# Reading a nanobody interface on a DUF86 protein

The nanobody covers a mostly helical surface of its target, a DUF86 domain-containing protein from Actinomycetes, where a hydrophobic pocket lies beside acidic side chains. All structures and binding changes here are computed, not measured.

Target: MPGPCMRREFLILSELRDAAIAARDLVGDLSAPDINADPMRRAALLWQFTVLGEAANQIPDGIRDANPQIPWRAASRMRNRIVHGYWDIDVETLVATAADDLPAMIAELEALIGQFT

Starting nanobody: QVQLVESGGGLVQAGGSLRLSCAASGFTFSINRMRWYRQAPGKEREWVAAISSDGGSTYYADSVKGRFTISRDNAKNTVYLQMNSLKPEDTAVYYCNVLLKEGPFIRRKYWGQGTQVTVSA

The predicted pose of the binder on its target:
Amino acid sequence: MPGPCMRREFLILSELRDAAIAARDLVGDLSAPDINADPMRRAALLWQFTVLGEAANQIPDGIRDANPQIPWRAASRMRNRIVHGYWDIDVETLVATAADDLPAMIAELEALIGQFT
Amino acid sequence: QVQLVESGGGLVQAGGSLRLSCAASGFTFSINRMRWYRQAPGKEREWVAAISSDGGSTYYADSVKGRFTISRDNAKNTVYLQMNSLKPEDTAVYYCNVLLKEGPFIRRKYWGQGTQVTVSA
Repeated sequence: MPGPCMRREFLILSELRDAAIAARDLVGDLSAPDINADPMRRAALLWQFTVLGEAANQIPDGIRDANPQIPWRAASRMRNRIVHGYWDIDVETLVATAADDLPAMIAELEALIGQFT
Repeated sequence: QVQLVESGGGLVQAGGSLRLSCAASGFTFSINRMRWYRQAPGKEREWVAAISSDGGSTYYADSVKGRFTISRDNAKNTVYLQMNSLKPEDTAVYYCNVLLKEGPFIRRKYWGQGTQVTVSA
């Protein structure tokens, strides 16, 4: 469905992919103690997970239902935990998620985004 | 069922050494990072050390660097904490811990029962 209406979904999907890439790259090979010792990197990582979850929440149900391999709801729930619980943020979980879950999610998002082009 | 069982704690004089063990079962030990934490009376539980799944990378809190060594034996599903040059401020219950993946974006921490380390002056 090319046209202006599909442009919005493409842009949200692109923002989602870009946030996932940024979060993955902010972590790289670093450990949770490394992240905690670098307040600016920690803040950037939290922001990227917030963007990731908010973008996932904005994707229309039709797209989410057709692509259940992408963890839309889990990403949205992680964003909610960050926003509502910043005093008790579990950086170990964020680092593990970026290392273990984001690479596959990025690949799935790129395949989905390719369907729009 | 995930189980983590710490042992090797006890009473030791300052300057002494202890070796803690944590026997693990109920999950695939060899692919998971392992961690030690401690909790002194009236204080929050604090991270002490961590080790990668293959043992190639180790990490320490500043308060224990150079004195404590974390290691693991994947054949025995056991992680160790060698504690040297012990100080009274090392007195705490020591816990081992694993962070397990339970789904996309979902991790859960599992804790052992802990083992008491008491360091006398």

Numbering runs sequentially along each chain, without an antibody scheme. Each variant edits the incumbent, the best binder so far.

## The pocket and its rim

Initially, the binder's CDR3 loop places F105 among target residues including F49, L52, M78 and L102, with a backbone hydrogen bond to target D101.

With R to H at position 33 and F to R at position 105, the incumbent is predicted to remain the far better binder. Binder R33, in CDR1, has no steady contact to lose. No reliable pose emerges, but burying a charge in the pocket is a plausible cost.

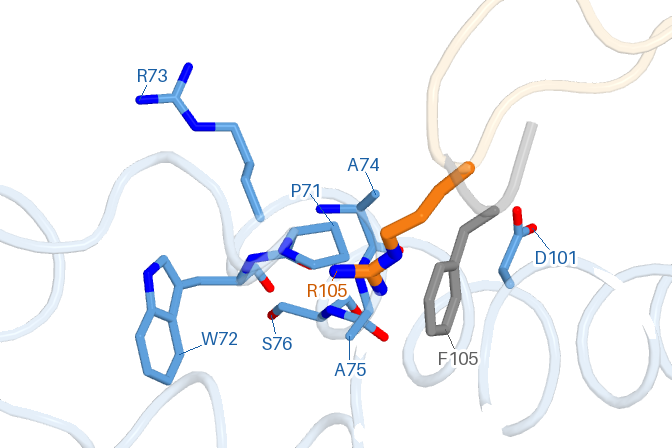
F to R at position 105, overlaid on the earlier pose near target P71, A74 and D101, with the old side chain gray, the new orange and target residues blue. Here and below, any dashes link polar atoms that lie close in one sampled model; the text counts only contacts that most of the models share.

If the binder takes on Y to F at position 59, L to M at position 99 and F to H at position 105, predicted engagement is severely impaired. Binder Y59 and L99 originally touch target S31 and E92, respectively. Polar histidine may suit the pocket poorly, though the new pose is uncertain.

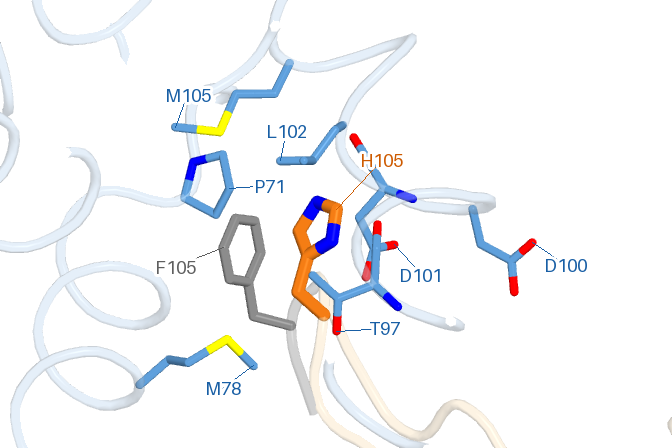
F to H at position 105, overlaid on the earlier pose near target M78, L102 and M105.

Changing S to V at position 53 and R to E at position 107 compromises predicted affinity. Binder S53 has no steady partner, whereas R107 forms salt bridges with target D100 and D101. Glutamate could repel those acids, though no dependable pose confirms it.

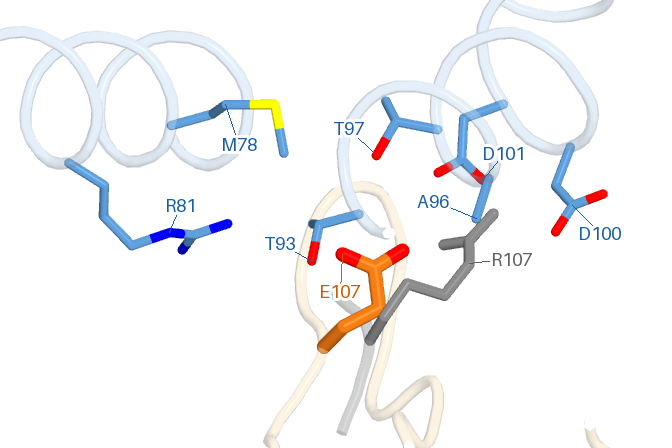
R to E at position 107, near target T93, D100 and D101.

According to the model, R to Q at position 33, L to N at position 99 and F to Y at position 105 greatly decrease binding. The variant cannot be placed reliably. Tyrosine's hydroxyl may disturb the pocket, or asparagine may miss leucine's packing against target E92.

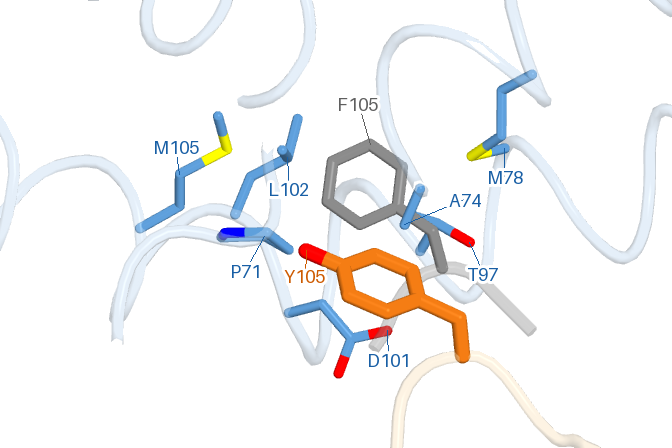
F to Y at position 105, near target M78, T97 and L102.

## The acidic edge

Consider S to K at position 57 and K to H at position 109. Predicted affinity rises, and both edits carry forward. Binder H109 replaces salt bridges to target D90 and E92 with packing against both and a hydrogen bond to D90. Binder K57 finds no steady partner, and Y37 loses its hydrogen bond to target E92, so the source of the gain is unclear.

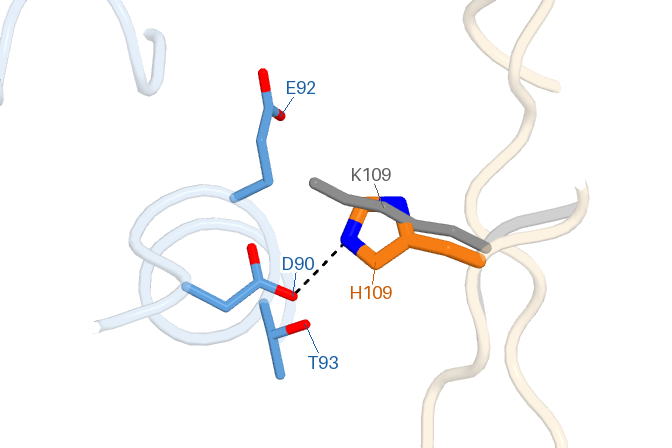
K to H at position 109, near target D90 and E92.

The short version for G to A at position 103 and H to E at position 109: better predicted binding, and a new incumbent. Binder A103 grazes target D101, while E109 gives up histidine's contacts. Elsewhere, binder K57 gains a salt bridge to target D29, and binder R33 replaces R107 as the partner of target D100. The benefit may therefore be indirect.

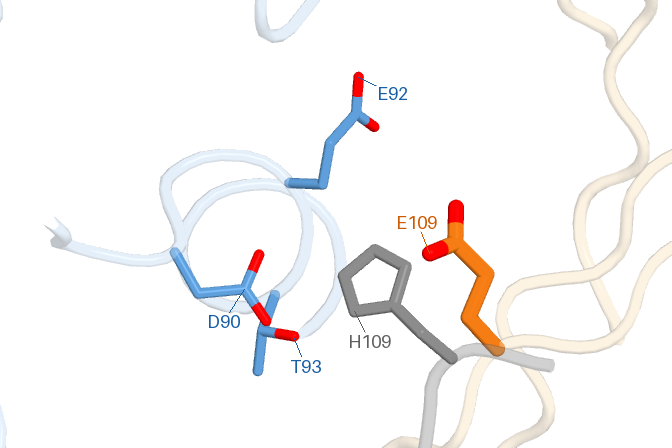
H to E at position 109, near target D90 and E92.

## The CDR3 tip and neighboring CDR1

Against A to I at position 103, P to A at position 104 and R to F at position 107, the incumbent is expected to bind far better. Binder P104 normally rests on target P71, and R107 pairs with target D101. The new geometry is unresolved, but alanine may loosen the loop, and phenylalanine cannot form that salt bridge.

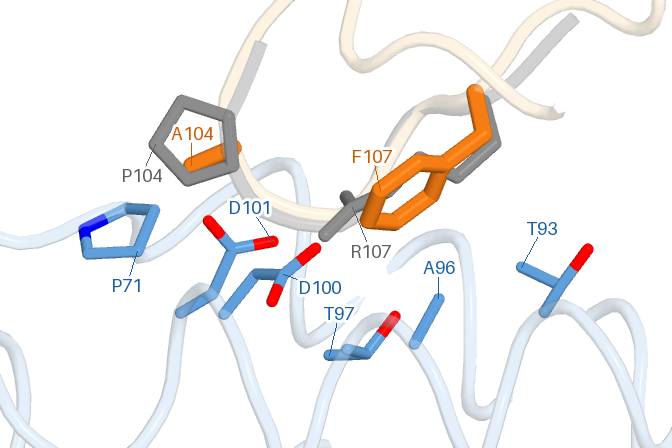
R to F at position 107 and P to A at position 104, near target P71, T93 and D101.

If the binder adopts R to H at position 33 and F to L at position 105, modelled engagement is greatly impaired. Binder H33 loses the salt bridge to target D100. Leucine keeps the backbone hydrogen bond but no longer reaches target F49, L52 or L102, while binder E109 sits near the like-charged target D90. Any of these could contribute.

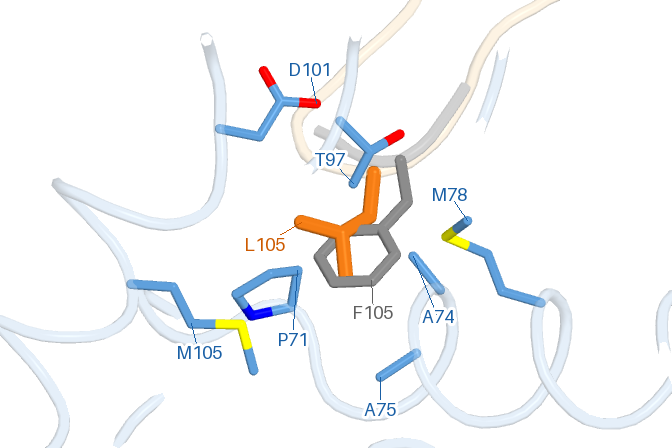
F to L at position 105, near target A74, M78 and M105.

Changing K to L at position 101 and P to M at position 104 sharply compromises predicted affinity. No trustworthy pose results. Leucine cannot keep lysine's salt bridge to target D101, and the rigid proline against target P71 is gone.

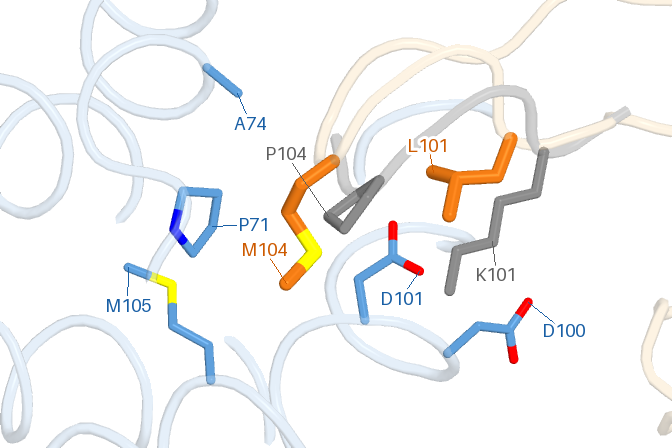
P to M at position 104 and K to L at position 101, near target P71 and D101.

In the model, A to H at position 103 and P to K at position 104 greatly decrease binding. Larger side chains replace those beside target D101 and P71. Their placement is uncertain, but they may distort the turn leading into the pocket.

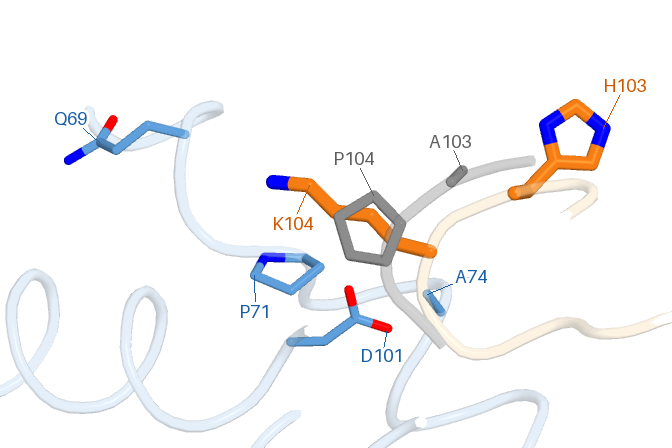
P to K at position 104 and A to H at position 103, near target Q69, P71 and D101.

Consider R to S at position 35 and A to P at position 103. Expected affinity falls steeply. Serine cannot reproduce the CDR1 arginine's salt bridge to target E92, and proline may strain CDR3. Without a settled pose, both remain inferences.

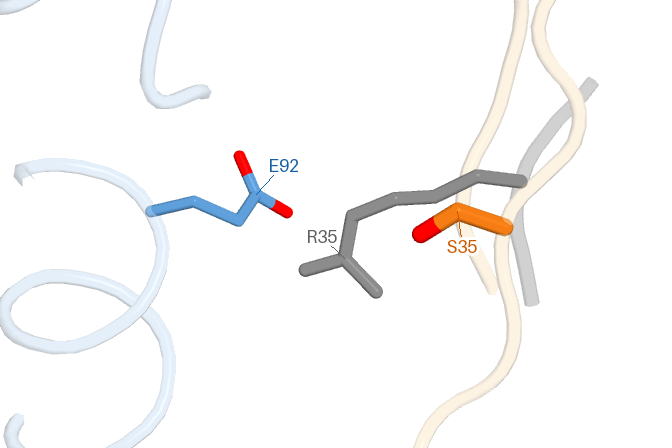
R to S at position 35, near target E92.

The forecast for A to L at position 103 and F to W at position 105: far worse binding. Tryptophan may overfill phenylalanine's pocket, or leucine may crowd target D101, although the model offers no firm arrangement.

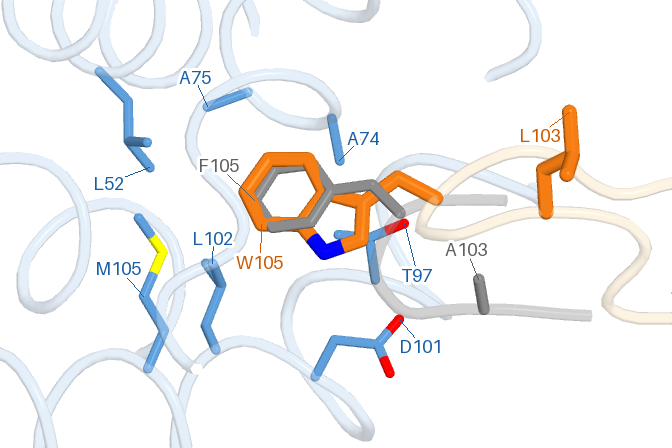
F to W at position 105 and A to L at position 103, near target L52, D101 and L102.

## The helical face along CDR3

With R to K at position 33, R to Y at position 107 and E to H at position 109, the incumbent is predicted to be far outperformed, and all these edits carry forward. Binder Y107 keeps arginine's packing against target T93 and A96 and its hydrogen bond to the A96 backbone. It also reaches target T97 and trades the D101 salt bridge for a hydrogen bond. A ring with a polar tip seems well suited to this partly acidic helix.

Binder H109 again contacts target D90 and E92, so tyrosine cannot take sole credit. The gain comes despite binder positions 33 and 57 losing their salt bridges and F105 losing touch with target F49.

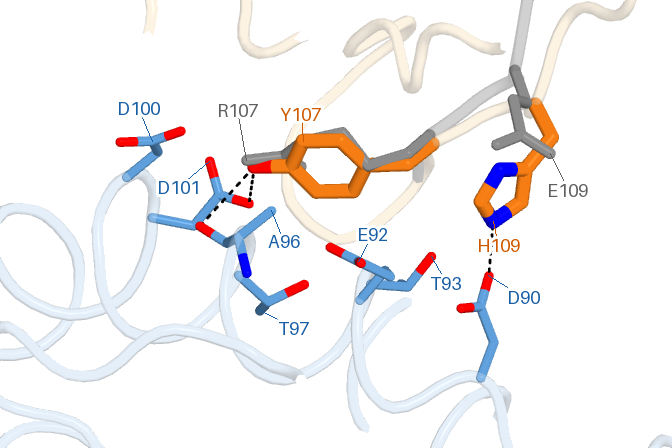
R to Y at position 107 and E to H at position 109, near target D90, E92, T97 and D101.

If the binder takes on K to R at position 101 and F to I at position 105, predicted engagement is roughly preserved, and the incumbent stays. Arginine maintains the salt bridge to target D101. Isoleucine loses target L52, L102 and M105, but binder I106 and Y107 gain packing against target A74 and D101, respectively, perhaps compensating. In this setting the pocket does not require an aromatic ring.

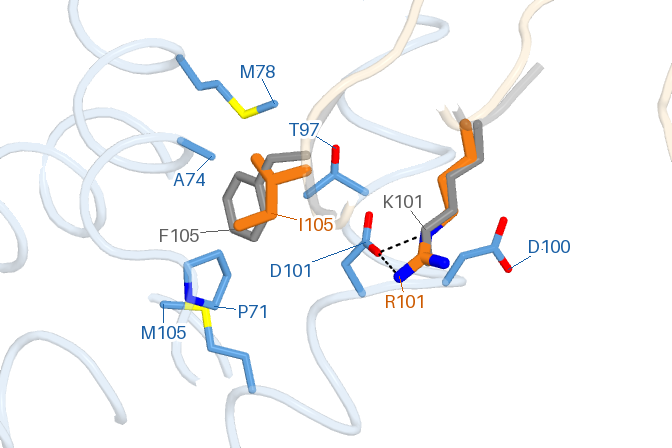
F to I at position 105 and K to R at position 101, near target M78, T97 and D101.

Changing L to M at position 99 and Y to L at position 107 badly compromises computed affinity. Methionine adds contact with target T93, but leucine loses target T97 and tyrosine's hydrogen bonds, and binder H109 slips off target E92. Hydrophobic packing alone appears insufficient here.

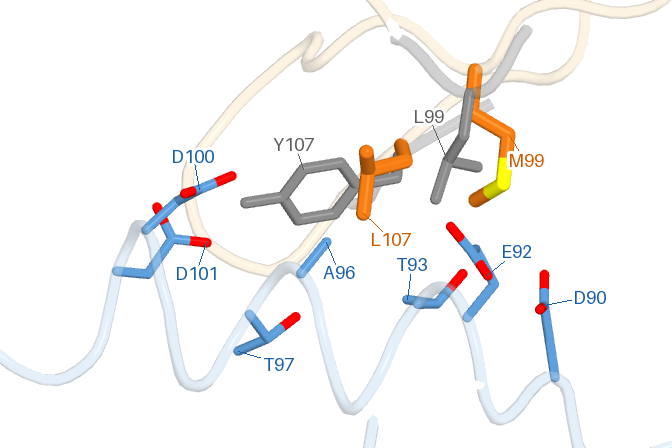
Y to L at position 107 and L to M at position 99, near target E92, T93 and A96.

According to the model, F to L at position 105 and Y to T at position 107 greatly decrease binding. Leucine falls short of target L52 and L102, while threonine offers only a hydrogen bond to target T93. Since isoleucine's similar retreat from the pocket is tolerated, losing tyrosine may matter more.

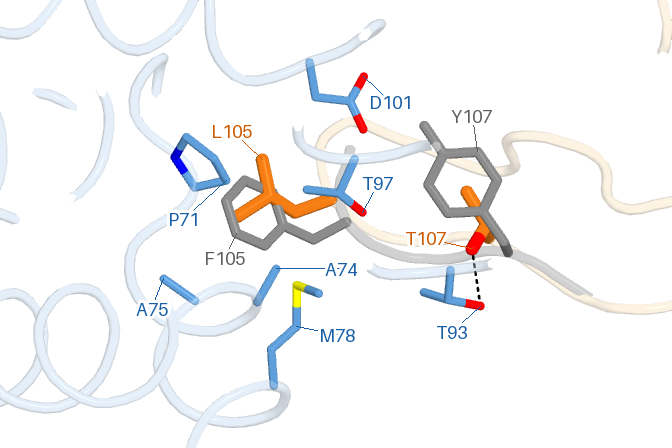
F to L at position 105 and Y to T at position 107, near target M78, T93 and T97.

## The base of CDR3

Consider I to V at position 106 and H to R at position 109. Predicted affinity is lowered. Binder position 106 merely swaps a glancing contact with target R77 for one with A74. Arginine forms salt bridges to target D90 and E92, as the starting lysine does, which suggests that opposite charge need not beat histidine's hydrogen bond and packing.

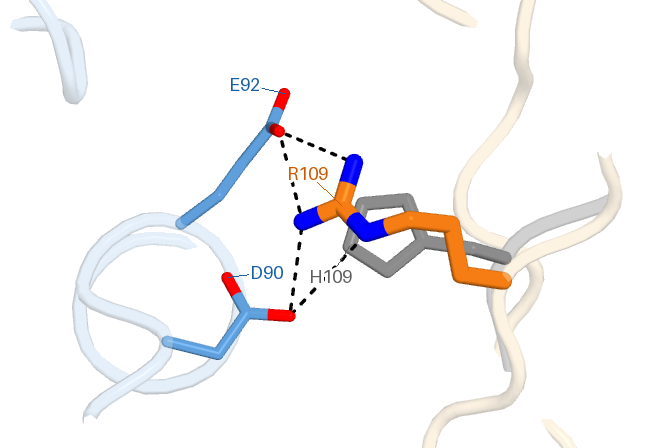
H to R at position 109, near target D90 and E92.

The short version for L to H at position 99 and Y to Q at position 107: far worse predicted binding. Binder H99 still touches target E92, but binder H109 no longer does. Glutamine retains packing against target T93 and A96 without tyrosine's hydrogen bonds or its contact with target T97, so polarity alone seems insufficient too.

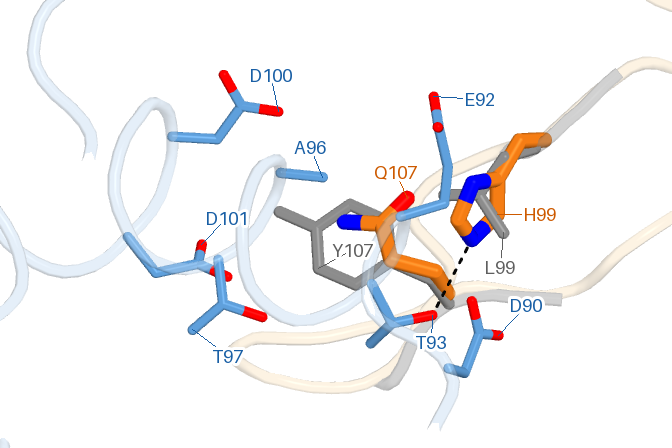
Y to Q at position 107 and L to H at position 99, near target E92, T93 and A96.

## What this surface favors

The best design overall: QVQLVESGGGLVQAGGSLRLSCAASGFTFSINKMRWYRQAPGKEREWVAAISSDGGKTYYADSVKGRFTISRDNAKNTVYLQMNSLKPEDTAVYYCNVLLKEAPFIYRHYWGQGTQVTVSA

It carries R to K at position 33, S to K at position 57, G to A at position 103, R to Y at position 107 and K to H at position 109. Its interface is confidently modelled, and it is predicted to bind far better than the start.

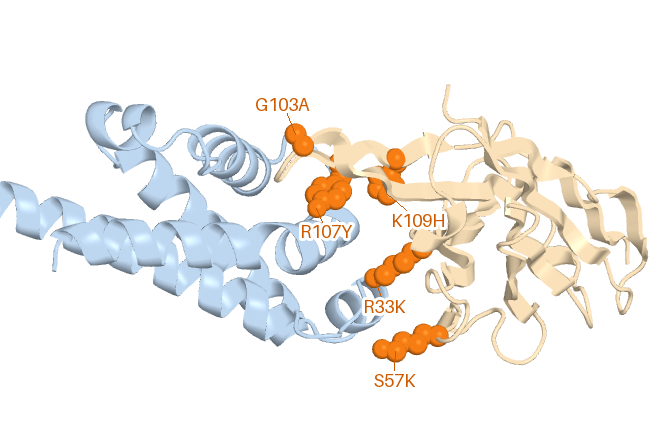
The final complex, with the target pale blue, the binder pale orange and side chains that differ from the start as orange spheres.

Every variant combines edits, so individual preferences are inferred. The predictions favor a hydrophobic side chain at binder position 105: phenylalanine, or isoleucine alongside R101. At position 107 they favor tyrosine, which both packs along the target helix and hydrogen bonds to it. Histidine at position 109 suits target D90 and E92, although glutamate also appears in an improved variant.

Around this core, the predictions favor keeping binder R35 and L99 against target E92, a positive residue at position 101 facing target D101, and a small residue at position 103 before P104. They disfavor variants with polar or oversized groups in the pocket, a bulkier CDR3 turn, or an acid at position 107, and they do not reliably reward extra salt bridges.